The site this tutorial examines poses a mixed chemical problem. The target is an AraC-like DNA-binding protein from the Rhizobium/Agrobacterium group, and the binder is a nanobody, a single antibody domain that makes its contacts mainly through three loops, CDR1 to CDR3. The targeted surface joins loops to the ends of helices. It carries positively charged arginines and negatively charged aspartates, and between them lie glycines and alanines that offer little beyond their backbone and a small apolar surface. A binder therefore has to pair charges, reach exposed backbone groups and fill shallow apolar spots at once.

Nothing here was measured: both the structures and the verdicts on binding came from computed models of the complex.

Target sequence: MLPRLTEIIFIEILRHQIMMAEPRSVGWLAALADPSLSRCLSLIHDDPGRNWSPEDLATATGLSRSALADRFQAMLSTLPIRYMRDWRLYLASVALATSSRPIAAIADEAGYATEAAFNRAFSRAFATPPAAWRATARE
Starting nanobody: QVQLVESGGGLVQPRGSLRLSCAASGFTVRDYIMSWYRQAPGKEREMVSTIDLYGDPANYSDSVKGRFTISRDNAKNTVYLHMNSLKPEDTAVYYCNARRGSENPWGQGTQVTVSS

Numbering runs sequentially along each chain, so it may differ from standard antibody schemes. In the starting model, the nanobody's CDR1 residues R30 and D31 met the target loop around N51, while I33 packed against D108, G111 and A113. In CDR2, D52, L53 and Y54 covered the target's G111 to A113 stretch, and Y54 also reached R85 and R88. In CDR3, R99 paired with D108 and R100 with D47. This design was the first parent, the reference for each variant until a better one replaced it.

## A58E

The first variant exchanged a small CDR2 alanine for a negatively charged glutamate, and the substitution was predicted to be neutral. The parent stayed as it was. A58 had made no steady contact with the target, and neither did E58. Elsewhere, the binder's R100 gave up its salt bridge with the target's D47 and hydrogen-bonded to the backbone of G49 and E109 instead, while coming close to R88, which has the same charge. A likely reading is that a side chain without a partner had little to add.

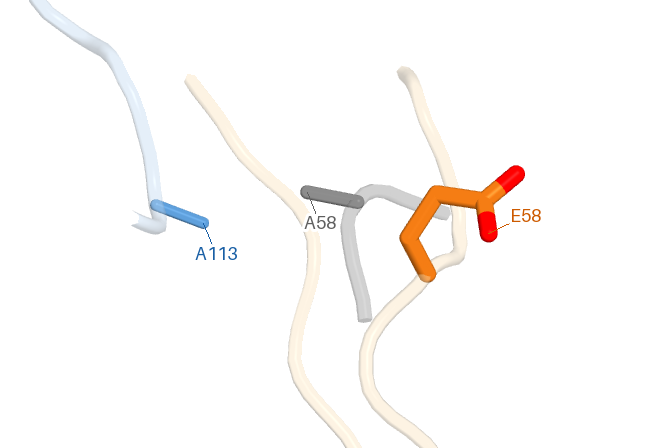
Close-up of A58E near the target's A113, with the old side chain in gray, the new one in orange and target residues in blue. In every panel, a dashed line is a polar contact in that particular model; only those that persist from model to model count as bonds in the text.

## T50D + Y54E

Both substitutions in this variant put acidic side chains into CDR2, and together they were predicted to weaken binding severely. The parent was kept. Before the change, T50 packed on the target's A113. Y54 packed on R85, G111 and Y112, and its side chain hydrogen-bonded to R88 and to the backbone of A110. Afterwards, the model could not place either new residue reliably. The acids probably could not replace the packing lost with the tyrosine ring, even with arginines nearby, but the pair does not show which substitution did the harm.

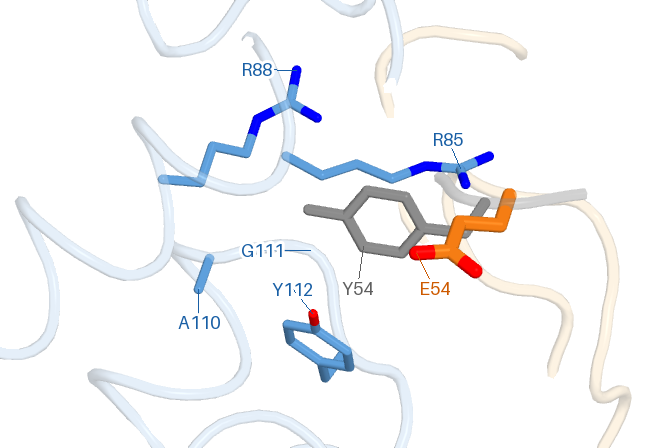
Close-up of Y54E with the target's R85, R88, A110, G111 and Y112.

## R30D

This CDR1 substitution replaced a long, positive arginine with a short, negative aspartate, and the variant was predicted to bind far worse. The parent did not change. The side chain of R30 had hydrogen-bonded to the backbone of the target's N51 and W52 and packed on N51 and S53, while its own backbone also bonded to N51. With D30, no dependable arrangement emerged. The short aspartate presumably could not reproduce the arginine's reach.

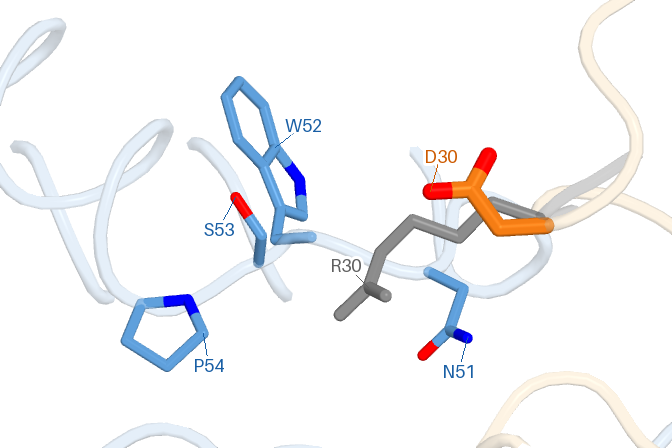
Close-up of R30D laid onto the earlier design's pose, with the target's N51, W52, S53 and P54.

## D52E + G101E

Here CDR2 gained a slightly longer acid and CDR3 exchanged its glycine for a glutamate. The combination was predicted to be strongly deleterious, so the parent carried on. D52 had packed on the target's Y112 and A113, and G101 had only brushed E109. Neither glutamate could be positioned with confidence. One plausible factor is repulsion between E101 and the target's acidic E109, but the substitutions were made together and the blame cannot be divided.

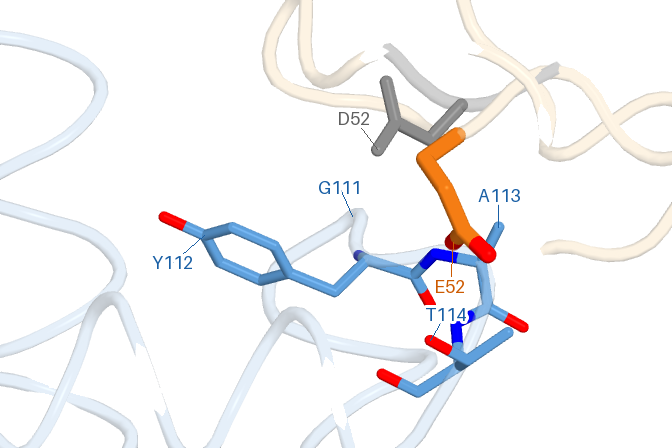
Close-up of D52E laid onto the earlier design's pose, with the target's G111, Y112, A113 and T114.

## D31L

Next, the CDR1 aspartate beside R30 became leucine, and this variant was predicted to bind far worse. The parent was retained. D31 had packed on the target's R50, and its side chain had hydrogen-bonded to the backbone of N51. The model gave no trustworthy placement for L31. Leucine is similar in size but has no polar group, so it could not have made that hydrogen bond, which probably contributed to the loss.

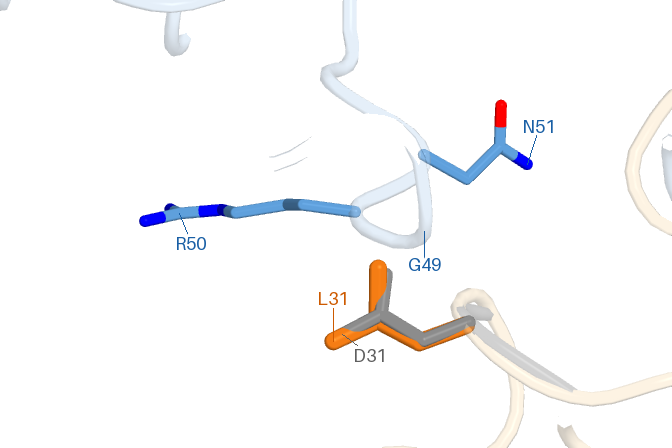
Close-up of D31L laid onto the earlier design's pose, with the target's G49, R50 and N51.

## A58S

Position 58 in CDR2 came up again, this time with serine, which is barely larger than alanine but polar. The variant was predicted to bind better and became the new parent. Where A58 had no steady contact, S58 came into light touch with the target's A113 and T114. A small hydroxyl may suit this edge of the interface, although such faint contacts do not fully account for the gain.

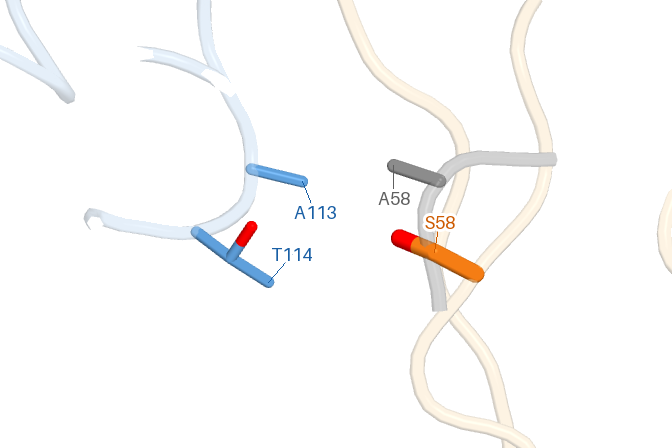
Close-up of A58S with the target's A113 and T114.

## S58N

Starting from the new parent, this variant replaced S58 with asparagine, which is also polar but bulkier. Predicted binding was essentially unchanged, and S58 was kept. The serine's light touch on the target's A113 and T114 disappeared, and N58 settled into no steady contact of its own. Since losing the touch cost nothing noticeable, those contacts were probably worth little by themselves.

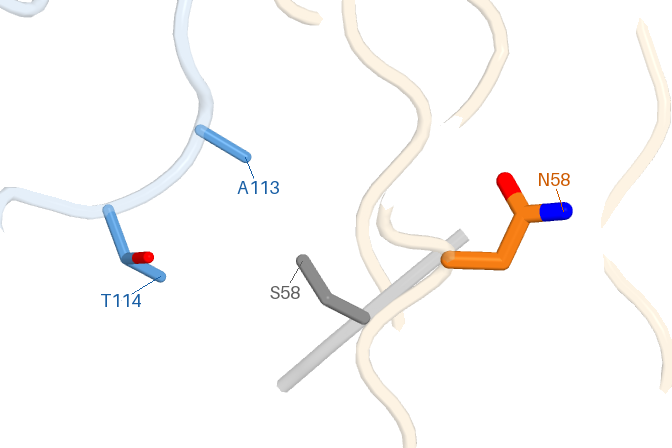
Close-up of S58N with the target's A113 and T114.

## I33V

This CDR1 substitution shortened an apolar side chain by a single carbon, and it was predicted to be severely deleterious. The parent held its place. I33 had packed on the target's D108, G111 and A113, but V33 could not be placed with confidence. The smaller valine may have filled the space less well, yet the contacts alone do not explain so large an effect from so modest a change.

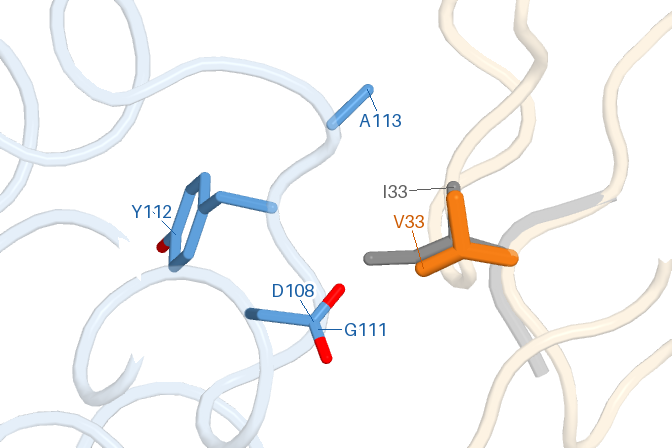
Close-up of I33V with the target's D108, G111, Y112 and A113.

## T50S + G101A

One substitution trimmed a CDR2 threonine to serine, and the other added a methyl group to the CDR3 glycine. The pair was predicted to strengthen binding, and the variant became the next parent, with S58 still in place. The contacts did not predict this gain: T50 had packed on the target's A113, whereas S50 only grazed it, and the faint touch of G101 on D108 vanished with A101. The benefit may come from a better fit or a steadier loop, but that is a guess, and neither substitution can claim it alone.

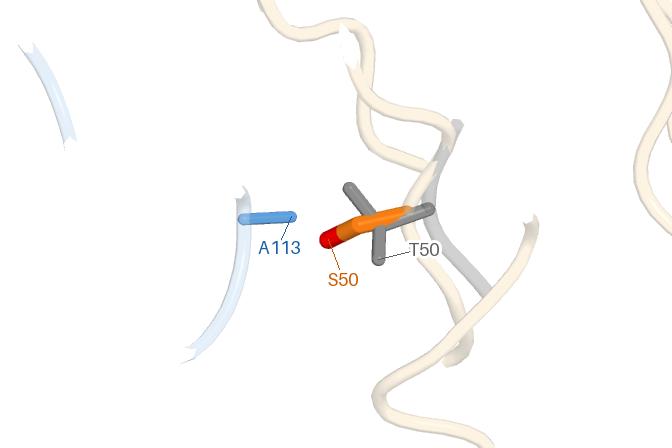
Close-up of T50S with the target's A113.

## Y54F

This variant removed only the hydroxyl group from the CDR2 tyrosine, and it was predicted to bind worse. The parent remained. F54 kept the packing on the target's R85, G111 and Y112, but lost the hydrogen bonds that Y54 had made to R88 and to the backbone of A110. Because the aromatic contacts survived, the missing hydroxyl is the likeliest cause.

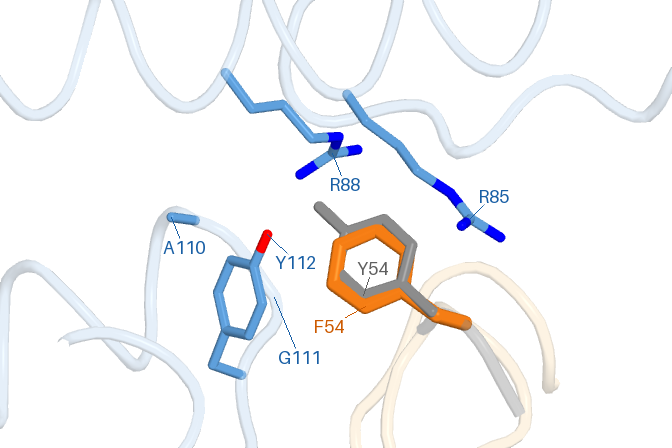
Close-up of Y54F with the target's R85, R88, A110, G111 and Y112.

## R100Y

In CDR3, a positive arginine gave way to an uncharged aromatic tyrosine, and predicted binding fell sharply. The parent was unchanged. R100 had formed a salt bridge with the target's D47 and packed on G49. Y100 had no reliable position in the model. Tyrosine carries no positive charge to pair with D47, which is a reasonable explanation for at least part of the loss.

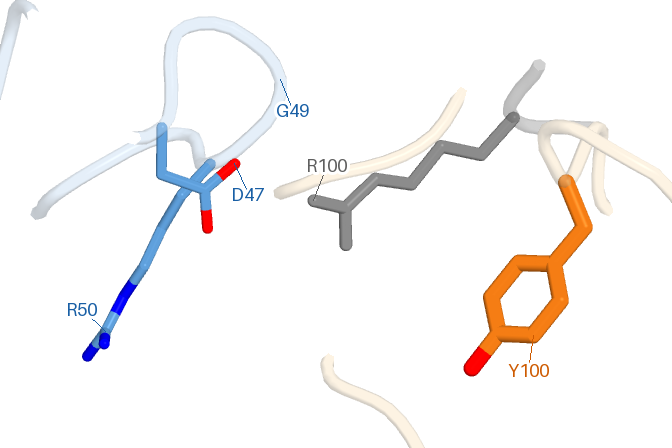
Close-up of R100Y laid onto the earlier design's pose, with the target's D47, G49 and R50.

## R30D in the current parent

The earlier CDR1 substitution was repeated in the improved background, where it was again predicted to be strongly deleterious. The parent stood. This time the model showed more of what changed. The backbone of residue 30 kept its hydrogen bond to the target's N51, but the side chain's bond to the N51 backbone and its packing on S53 were gone. Nearby, D31 no longer packed on R50, and R100 lost its salt bridge with D47. The short, negative side chain evidently did not replace what the arginine supplied, and the disturbance seems to have spread.

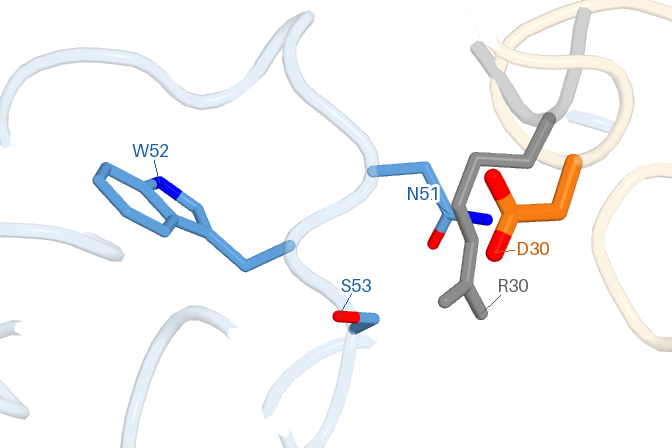
Close-up of R30D in the current parent, with the target's N51, W52 and S53.

## Y54N

Asparagine at position 54 kept a polar group in CDR2 but removed the aromatic ring, and the variant was predicted to bind worse. The parent was not replaced. N54 packed on the target's R85 and hydrogen-bonded to it, but the contacts with G111, Y112, R88 and the A110 backbone were lost. Y60 of the nanobody made up some ground by packing on T114 and hydrogen-bonding to the backbone of A113. That was apparently not enough to offset the lost ring and its hydroxyl.

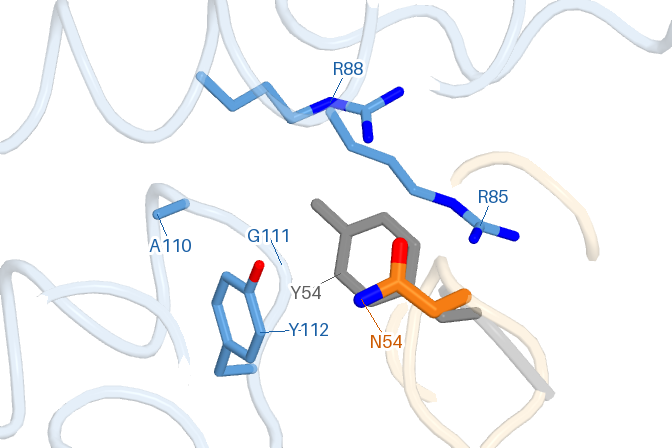
Close-up of Y54N with the target's R85, R88, A110, G111 and Y112.

## R30I + R100K

This variant made the CDR1 arginine apolar and exchanged the CDR3 arginine for lysine, which keeps the positive charge. Together the substitutions were predicted to weaken binding greatly, and the parent was retained. I30 kept only its backbone hydrogen bond to the target's N51. K100 lost the salt bridge with D47 and merely skimmed G49, while D31 stopped packing on R50. Isoleucine cannot make the polar side-chain contact that arginine made, but the separate cost of each substitution remains unknown.

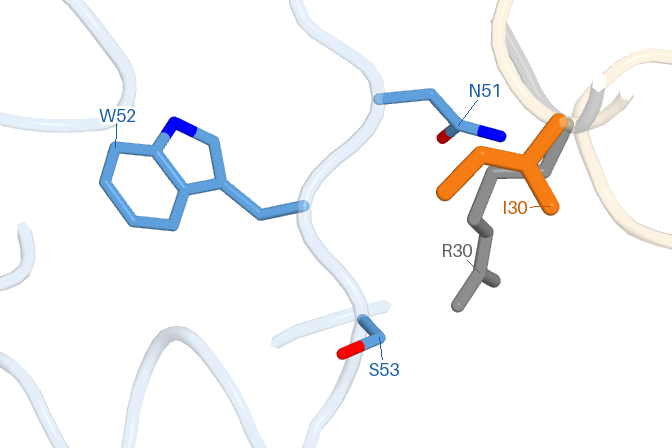
Close-up of R30I with the target's N51, W52 and S53.

## L53F

The last variant replaced a CDR2 leucine with the larger, aromatic phenylalanine, and it was predicted to bind worse. The parent was kept. F53 preserved the packing on the target's N51 and G111 along with the backbone hydrogen bonds to both, and it even added packing on R88. The listed contacts therefore do not explain the loss. The extra bulk may have fitted poorly, but that is only a possibility.

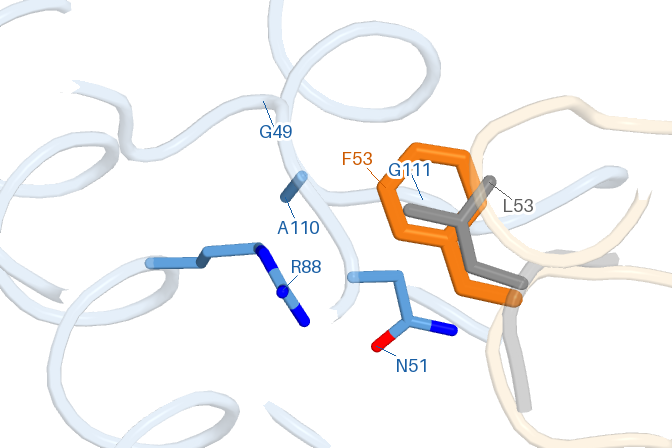
Close-up of L53F with the target's G49, N51, R88, A110 and G111.

## The final design

The best design was the parent that came out of T50S + G101A, which also carried A58S. It was predicted to bind far better than the starting nanobody, although confidence in its modelled interface was only moderate.

Final nanobody: QVQLVESGGGLVQPRGSLRLSCAASGFTVRDYIMSWYRQAPGKEREMVSSIDLYGDPSNYSDSVKGRFTISRDNAKNTVYLHMNSLKPEDTAVYYCNARRASENPWGQGTQVTVSS

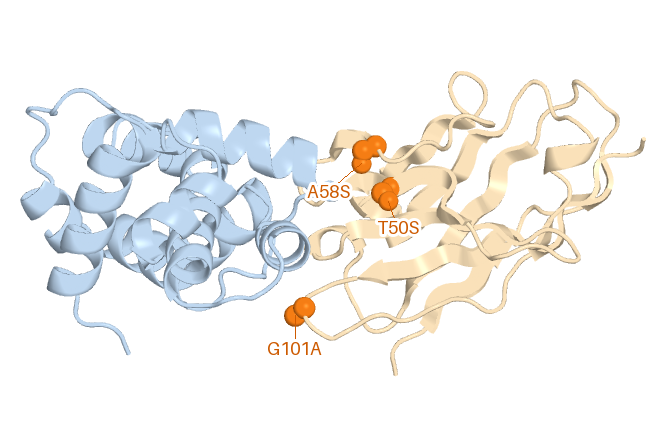
The whole final complex, with the target in pale blue, the binder in pale orange and the side chains that differ from the start as orange spheres.

## What this target wants from a binder

The predictions favor keeping the residues that already engage the site. In CDR1, position 30 favored arginine, whose side chain reaches the backbone of the target's N51: aspartate failed in both backgrounds, and isoleucine failed alongside R100K. Position 31 favored aspartate over leucine, and position 33 favored isoleucine even over valine.

In CDR2, position 54 appears to need both the ring and the hydroxyl of tyrosine. Phenylalanine and asparagine each fell short, and glutamate failed in company with T50D. Leucine was preferred to phenylalanine at position 53. Aspartate is the safer choice at position 52, though glutamate was tried only together with G101E.

In CDR3, arginine at position 100 suits the acidic D47. Tyrosine did badly there, and lysine was tested only beside R30I. R99 pairs with D108 and, like N59 in CDR2, was never varied, so its importance is inferred from contacts alone.

The gains came at the margins, from small side chains. Serine at position 58 was favored over alanine, while larger polar groups there brought no further benefit. Serine at 50 and alanine at 101 helped as a pair. What the predictions advise against is removing polar groups from CDR1, stripping the ring or hydroxyl from Y54, or adding acids at positions 50 and 101, with the caution that those acids were never tested alone.